The target is a DUF655 domain-containing protein, from a family of unknown function, and the sequence shown may be a single domain of it. Its binding site is built from helices and loops, with exposed hydrophobic side chains among charged and polar ones. The binder is a nanobody, numbered sequentially along its chain.

Target sequence: MMSGFIKKRFYYEEFAIILSYNIPQKFIKEKRQQLYFPRLKEVYSQAIGKDYYTLLEIVSDPTIVLQKGETVYIGKGSPKVKRVSARLIYDELSDDAKLFLDEALRRLVKENEKKFVDFFNNAGPLSPRAHALEMLPRIGKKTVEKILFERNIKFFESYEDIKKRAGISNLEDIIFERLKIEVTSKEKLNFYLFAKGVQNTIEERTSI

Starting nanobody: EVQLVESGGGLVQAGGSLRLSCVASGITISGDTLAWYRQPPGNERDWVATITGSSTYYADSVKGRFTVSRDNAKNTLYLQMNSLEPEDTATYYCWDLDDNIWGQGTLVTVSS

At the outset, the nanobody's framework lies against the target loop around Pro125 and Leu126, CDR2 meets Phe191, and CDR3 reaches Asn122, Leu193 and Lys196. All structures and binding outcomes here are computed, and none is measured. Each design adds one mutation to the current lead, initially the starting nanobody, and only predicted improvements are carried forward.

## Design 1: glycine 53 to aspartate

Gly53, in CDR2, only grazes the target's Gln199 and Glu203. Mutating it to aspartate leaves the predicted hold on the target far looser than that of the current lead. No reliable pose emerges. The turn may need glycine's small size or backbone freedom, and an acid near Glu203 could add repulsion.

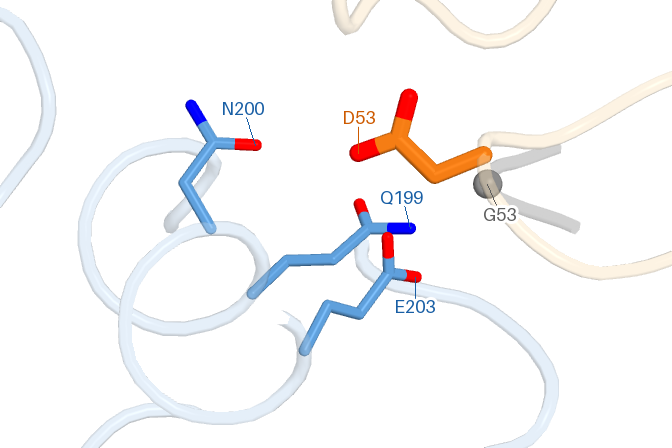
Glycine 53 to aspartate overlaid on the earlier pose, with the old residue gray, the new side chain orange, and target residues Gln199, Asn200 and Glu203 blue. These views use one predicted model apiece and draw its polar contacts as dashes; the text goes by what most predictions agree on, which may be fewer bonds.

## Design 2: asparagine 100 to aspartate

Asn100, in CDR3, rests against the target's Asp118 and Asn122 and hydrogen bonds to the Asp118 backbone. Predicted affinity decreases sharply with aspartate, and the model cannot place the binder with confidence. The shape hardly changes, so the likely cause is trading a hydrogen bond donor for a negative charge beside Asp118.

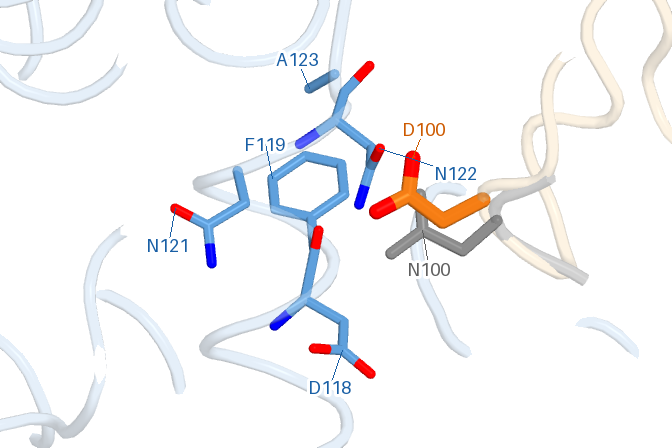
Asparagine 100 to aspartate overlaid on the earlier pose, near target Asp118, Phe119 and Asn122.

## Design 3: leucine 97 to phenylalanine

Leu97, in CDR3, sits against the target's Leu126 and Leu193. Given phenylalanine here, the model expects improved binding, and this design becomes the current lead. The ring keeps both contacts and adds the target's Phe119, probably filling a hydrophobic hollow more completely. Elsewhere, the binder's Ser54 gains a backbone hydrogen bond to Glu203, Tyr37 leaves Gly124, and Asn100 gives up packing on Asp118 while gaining a hydrogen bond to Asn122.

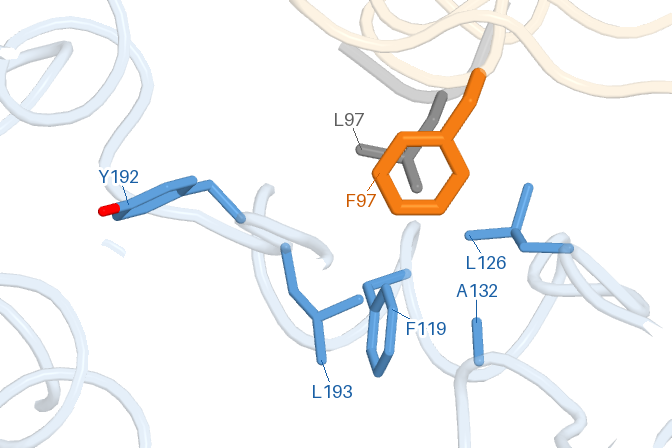
Leucine 97 to phenylalanine among target Phe119, Leu126, Ala132 and Leu193.

## Design 4: asparagine 100 to glutamate

Asn100 now touches and hydrogen bonds to the target's Asn122. Glutamate leaves the modelled grip much looser than the current lead's, with no dependable pose. Both acids thus fare alike, which suggests that negative charge near the target's Asp118 is the difficulty, whatever the side chain's length.

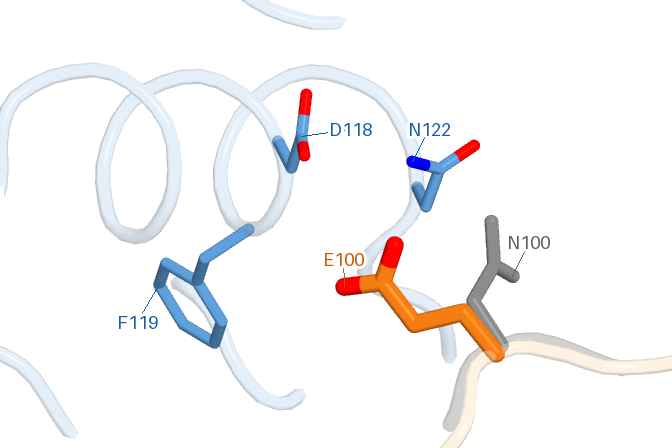
Asparagine 100 to glutamate overlaid on the earlier pose, beside target Asp118, Phe119 and Asn122.

## Design 5: asparagine 100 to histidine

The same asparagine, bonded to the target's Asn122, is changed to histidine. Predicted affinity increases, and the mutation joins the current lead. His100 lies against Asn122 without the hydrogen bond, so the contacts do not readily explain the gain. A broad polar ring carrying no negative charge may simply suit this surface.

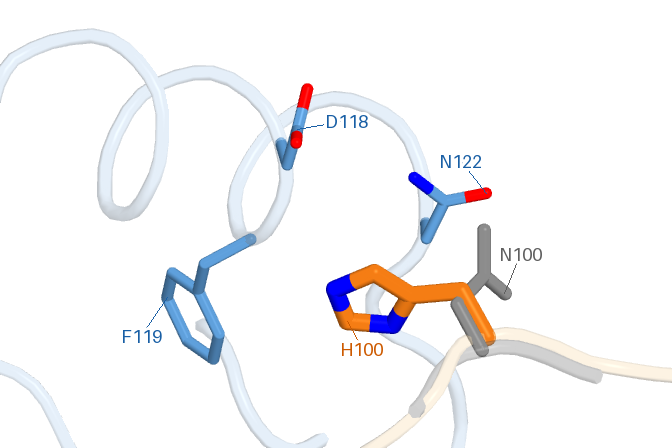
Asparagine 100 to histidine beside target Asp118, Phe119 and Asn122.

## Design 6: threonine 50 to valine

Thr50, in CDR2, contacts the target's Leu126 and hydrogen bonds to its backbone. With valine, the model expects greatly diminished binding and finds no convincing arrangement. Valine has nearly threonine's shape but a methyl in place of the hydroxyl, which points to the hydrogen bond as the important feature.

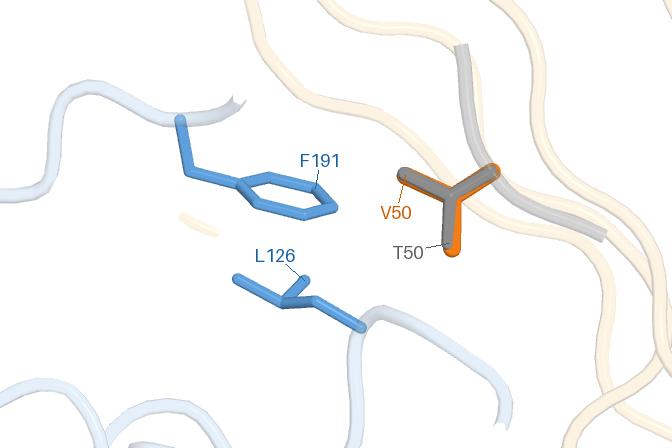
Threonine 50 to valine overlaid on the earlier pose, next to target Leu126 and Phe191.

## Design 7: serine 54 to tyrosine

Ser54, in CDR2, hydrogen bonds to the target's Lys188 and Glu203, and its backbone also bonds to Glu203. Tyrosine makes the predicted hold far looser, and the pose becomes uncertain. Its hydroxyl sits at the end of a large ring, probably too far out to reproduce serine's short-range bonds.

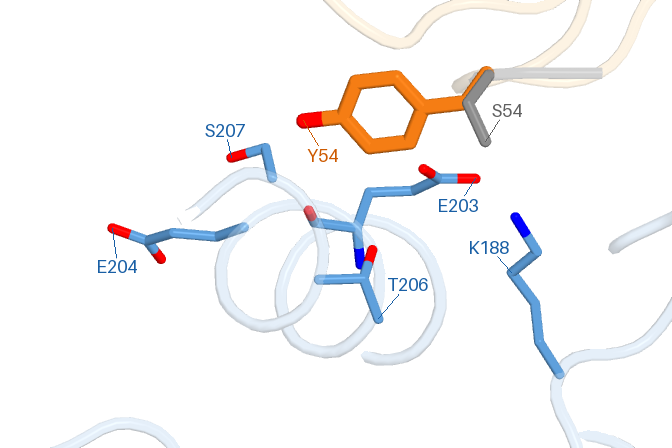
Serine 54 to tyrosine overlaid on the earlier pose, near target Lys188, Glu203 and Glu204.

## Design 8: aspartate 98 to isoleucine

Asp98, in CDR3, lies against the target's Lys196 and forms a salt bridge with it. Computed affinity falls steeply following the mutation to isoleucine, and no trustworthy pose results. A branched hydrocarbon cannot pair with the lysine's charge and apparently offers nothing in exchange.

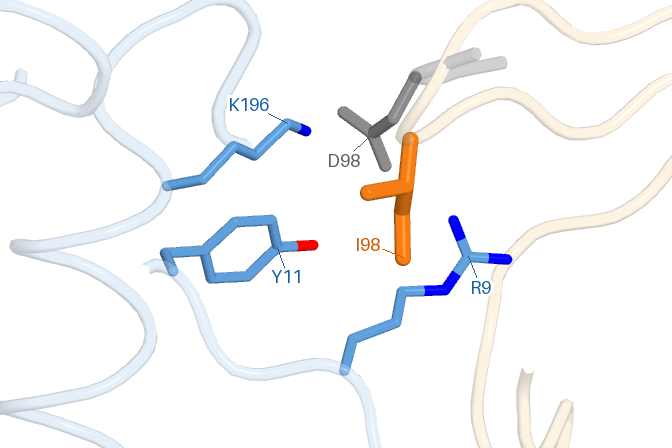
Aspartate 98 to isoleucine with target Arg9, Tyr11 and Lys196.

## Design 9: serine 55 to tyrosine

Ser55, in CDR2, makes only glancing contact with the target's Lys188. Given tyrosine, expected binding is much diminished, and the model settles on no clear pose. So slight a contact does not explain the loss, though a bulky ring might disturb the turn that positions the binder's Ser54.

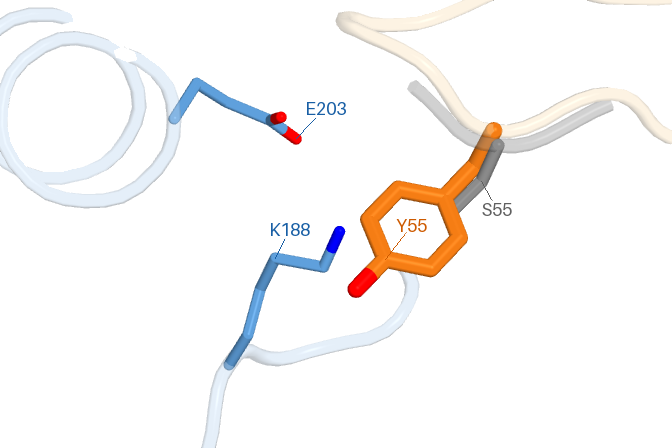
Serine 55 to tyrosine overlaid on the earlier pose, near target Lys188 and Glu203.

## Design 10: glycine 31 to tyrosine

Gly31, in CDR1, hydrogen bonds through its backbone to the target's Lys196. Tyrosine tightens the predicted hold, making this design the current lead. The ring lies against the target's Arg9, Tyr11 and Asn200, while the Lys196 bond and a contact between the binder's Ser30 and Phe10 disappear. Covering surface that glycine cannot reach probably outweighs these losses.

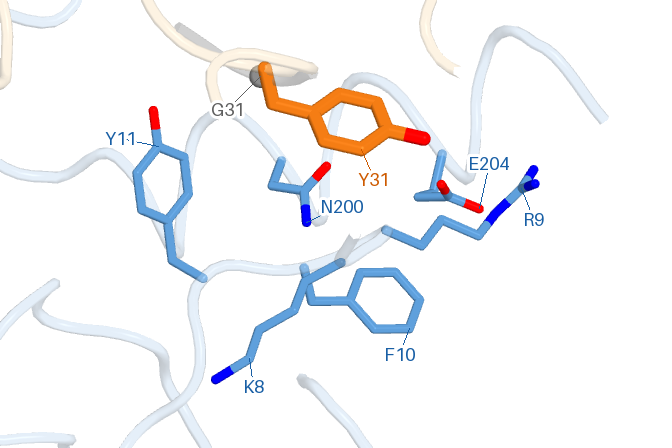
Glycine 31 to tyrosine among target Arg9, Phe10, Tyr11 and Asn200.

## Design 11: tyrosine 31 to valine

Tyr31, touching the target's Arg9, Tyr11 and Asn200, is changed to valine. Predicted affinity decreases relative to the current lead, so tyrosine stays. Valine retains only the Tyr11 contact, suggesting that this position rewards reach and breadth more than hydrophobicity alone.

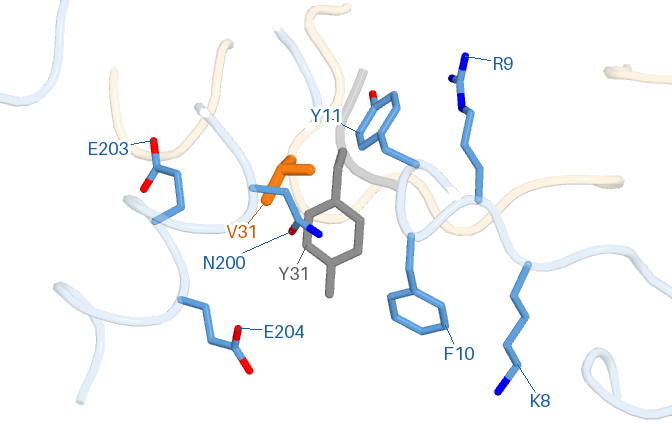
Tyrosine 31 to valine among target Arg9, Tyr11 and Asn200.

## Design 12: aspartate 98 to valine

Asp98 still pairs with the target's Lys196. With valine in its place, the model expects far weaker binding and cannot dock the binder reliably. As with isoleucine, the salt bridge is presumably lost to a side chain with too little reach or polarity to replace it.

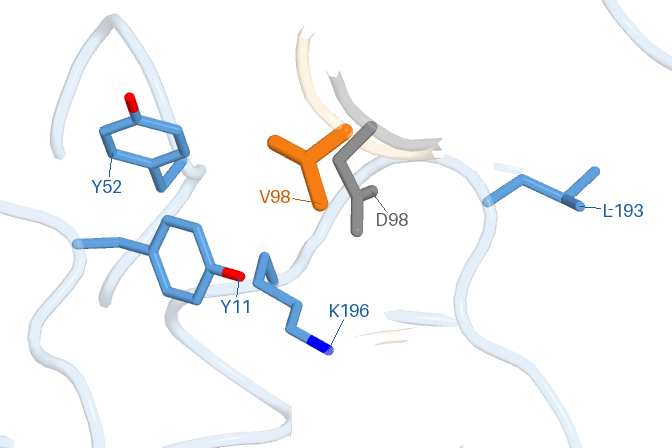
Aspartate 98 to valine with target Tyr52, Leu193 and Lys196.

## Design 13: aspartate 98 to tyrosine

Here Asp98, the salt bridge partner of the target's Lys196, becomes tyrosine. The modelled hold is tighter, and this design takes over as the current lead. Tyr98 nestles against the target's Tyr192, Leu193, Phe194 and Lys196, and hydrogen bonds to Gln199 and the Tyr192 backbone. A ring tipped with a hydroxyl seems well matched to this mixed surface.

The pose also shifts. The binder's Asp32 now forms a salt bridge with Lys196, Tyr31 leaves Tyr11 and gains Glu203 and Glu204, and Tyr37 loses its packing and hydrogen bond with Pro125. The gain may owe something to this rearrangement, which keeps the lysine paired.

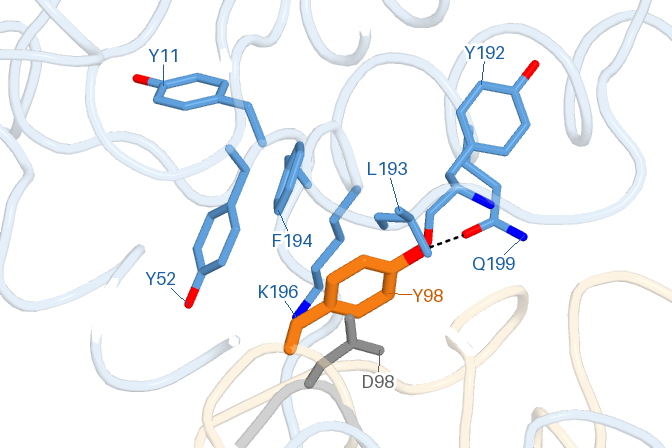
Aspartate 98 to tyrosine among target Tyr192, Leu193, Phe194, Lys196 and Gln199.

## Design 14: tyrosine 98 to glycine

Tyr98 spans the target's Tyr192, Leu193, Phe194, Lys196 and Gln199. Computed affinity drops greatly on mutation to glycine, and no credible pose remains. Removing the side chain forfeits its packing and hydrogen bonding and may loosen CDR3, consistent with tyrosine serving as an anchor.

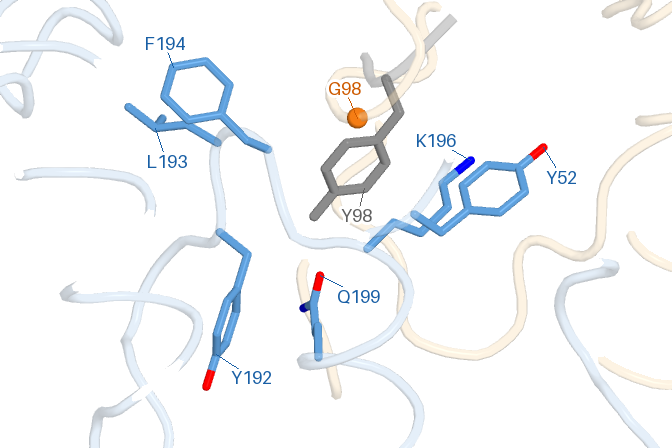
Tyrosine 98 to glycine with target Tyr192, Leu193, Phe194, Lys196 and Gln199.

## Design 15: glycine 53 to arginine

Gly53 still only brushes the target's Gln199 and Glu203. Given arginine, predicted binding is severely diminished, with the binder's placement unresolved. Arginine could in principle pair with Glu203, yet it fares like aspartate, so space or backbone geometry probably matters more than charge.

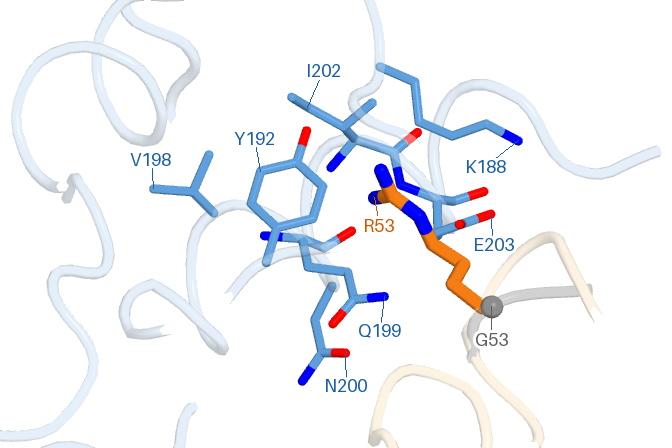
Glycine 53 to arginine overlaid on the earlier pose, near target Lys188, Tyr192, Gln199 and Glu203.

## Design 16: threonine 50 to methionine

Thr50 retains its contact and hydrogen bond with the target's Leu126 backbone. Methionine leaves the predicted hold much looser, without a well-defined pose. Like valine, it lacks the hydroxyl, and extra hydrophobic length seems to be no substitute.

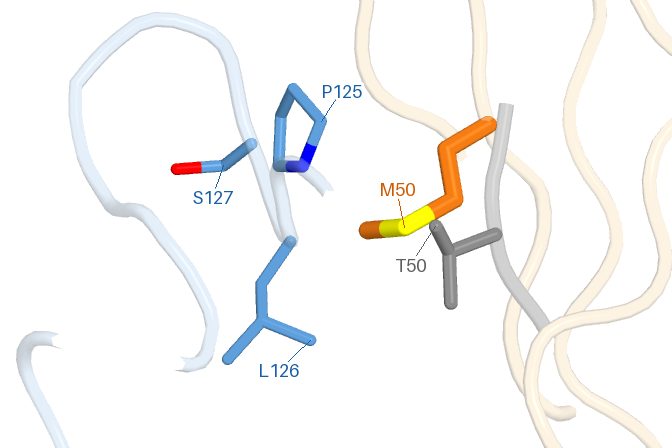
Threonine 50 to methionine beside target Pro125, Leu126 and Ser127.

## Design 17: tyrosine 57 to leucine

Tyr57, in CDR2, rests on the target's Ser127 and Phe191. Modelled affinity decreases markedly with leucine, and the model offers no firm pose. Leucine is shorter and not flat, so it probably cannot span both residues or meet Phe191 as an aromatic ring does.

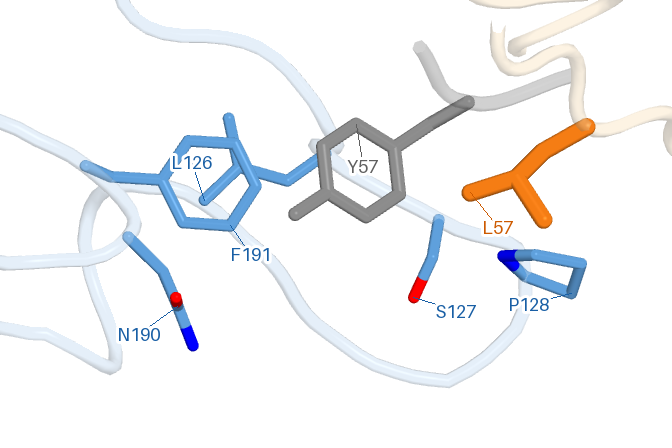
Tyrosine 57 to leucine near target Ser127, Pro128 and Phe191.

## Design 18: glycine 53 to asparagine

Gly53, at the fringe of the target's Gln199 and Glu203, is changed to asparagine. The model expects far poorer binding than for the current lead and gives no secure pose. Acidic, basic and neutral replacements all lose, strengthening the inference that this turn needs glycine's compactness or flexibility.

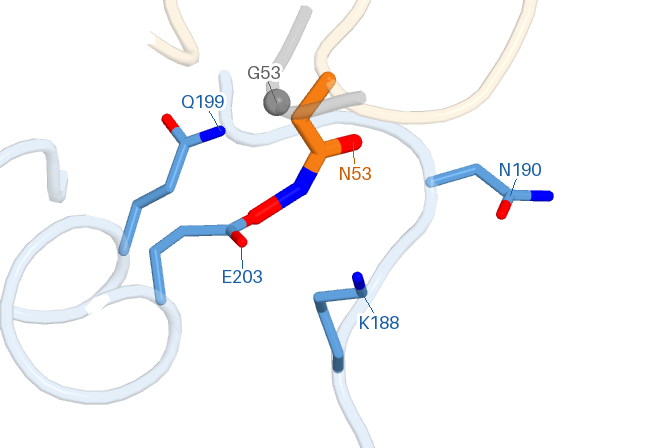
Glycine 53 to asparagine with target Lys188, Asn190, Gln199 and Glu203.

## The binder and its target

The best overall is design 13, which combines glycine 31 to tyrosine, leucine 97 to phenylalanine, aspartate 98 to tyrosine and asparagine 100 to histidine. It is predicted to bind far better than the starting nanobody, and its interface is modelled with confidence.

Final nanobody: EVQLVESGGGLVQAGGSLRLSCVASGITISYDTLAWYRQPPGNERDWVATITGSSTYYADSVKGRFTVSRDNAKNTLYLQMNSLEPEDTATYYCWDFYDHIWGQGTLVTVSS

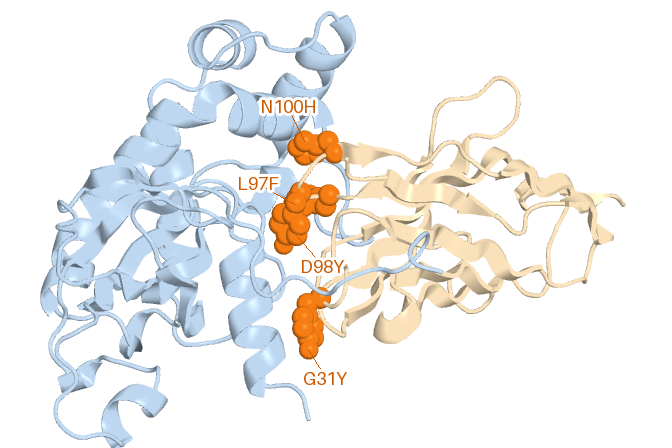
The whole final complex, with the target pale blue, the binder pale orange, and side chains that differ from the start as orange spheres.

The predictions favor aromatic side chains in CDR3 and CDR1. Phenylalanine at binder position 97 fits among the target's Phe119, Leu126, Ala132 and Leu193. Tyrosine at 98 combines packing along Tyr192 to Phe194 with hydrogen bonds, while the binder's Asp32 pairs with Lys196. Tyrosine at 31 reaches the target's Asn200, Glu203, Glu204 and Ser207, and histidine at 100 lies against Asp118 and Asn122. The framework's Trp47 covers the target loop from Pro125 to Pro128, though no mutation tests it.

In CDR2, the predictions favor the original residues: a hydroxyl at 50 for the target's Leu126 backbone, glycine at 53, small serines at 54 and 55, and an aromatic ring at 57 against Phe191. They disfavor acids at 100, added bulk at 53 to 55, and aliphatic replacements for the hydrogen bonding or aromatic residues at 31, 50, 57 and 98.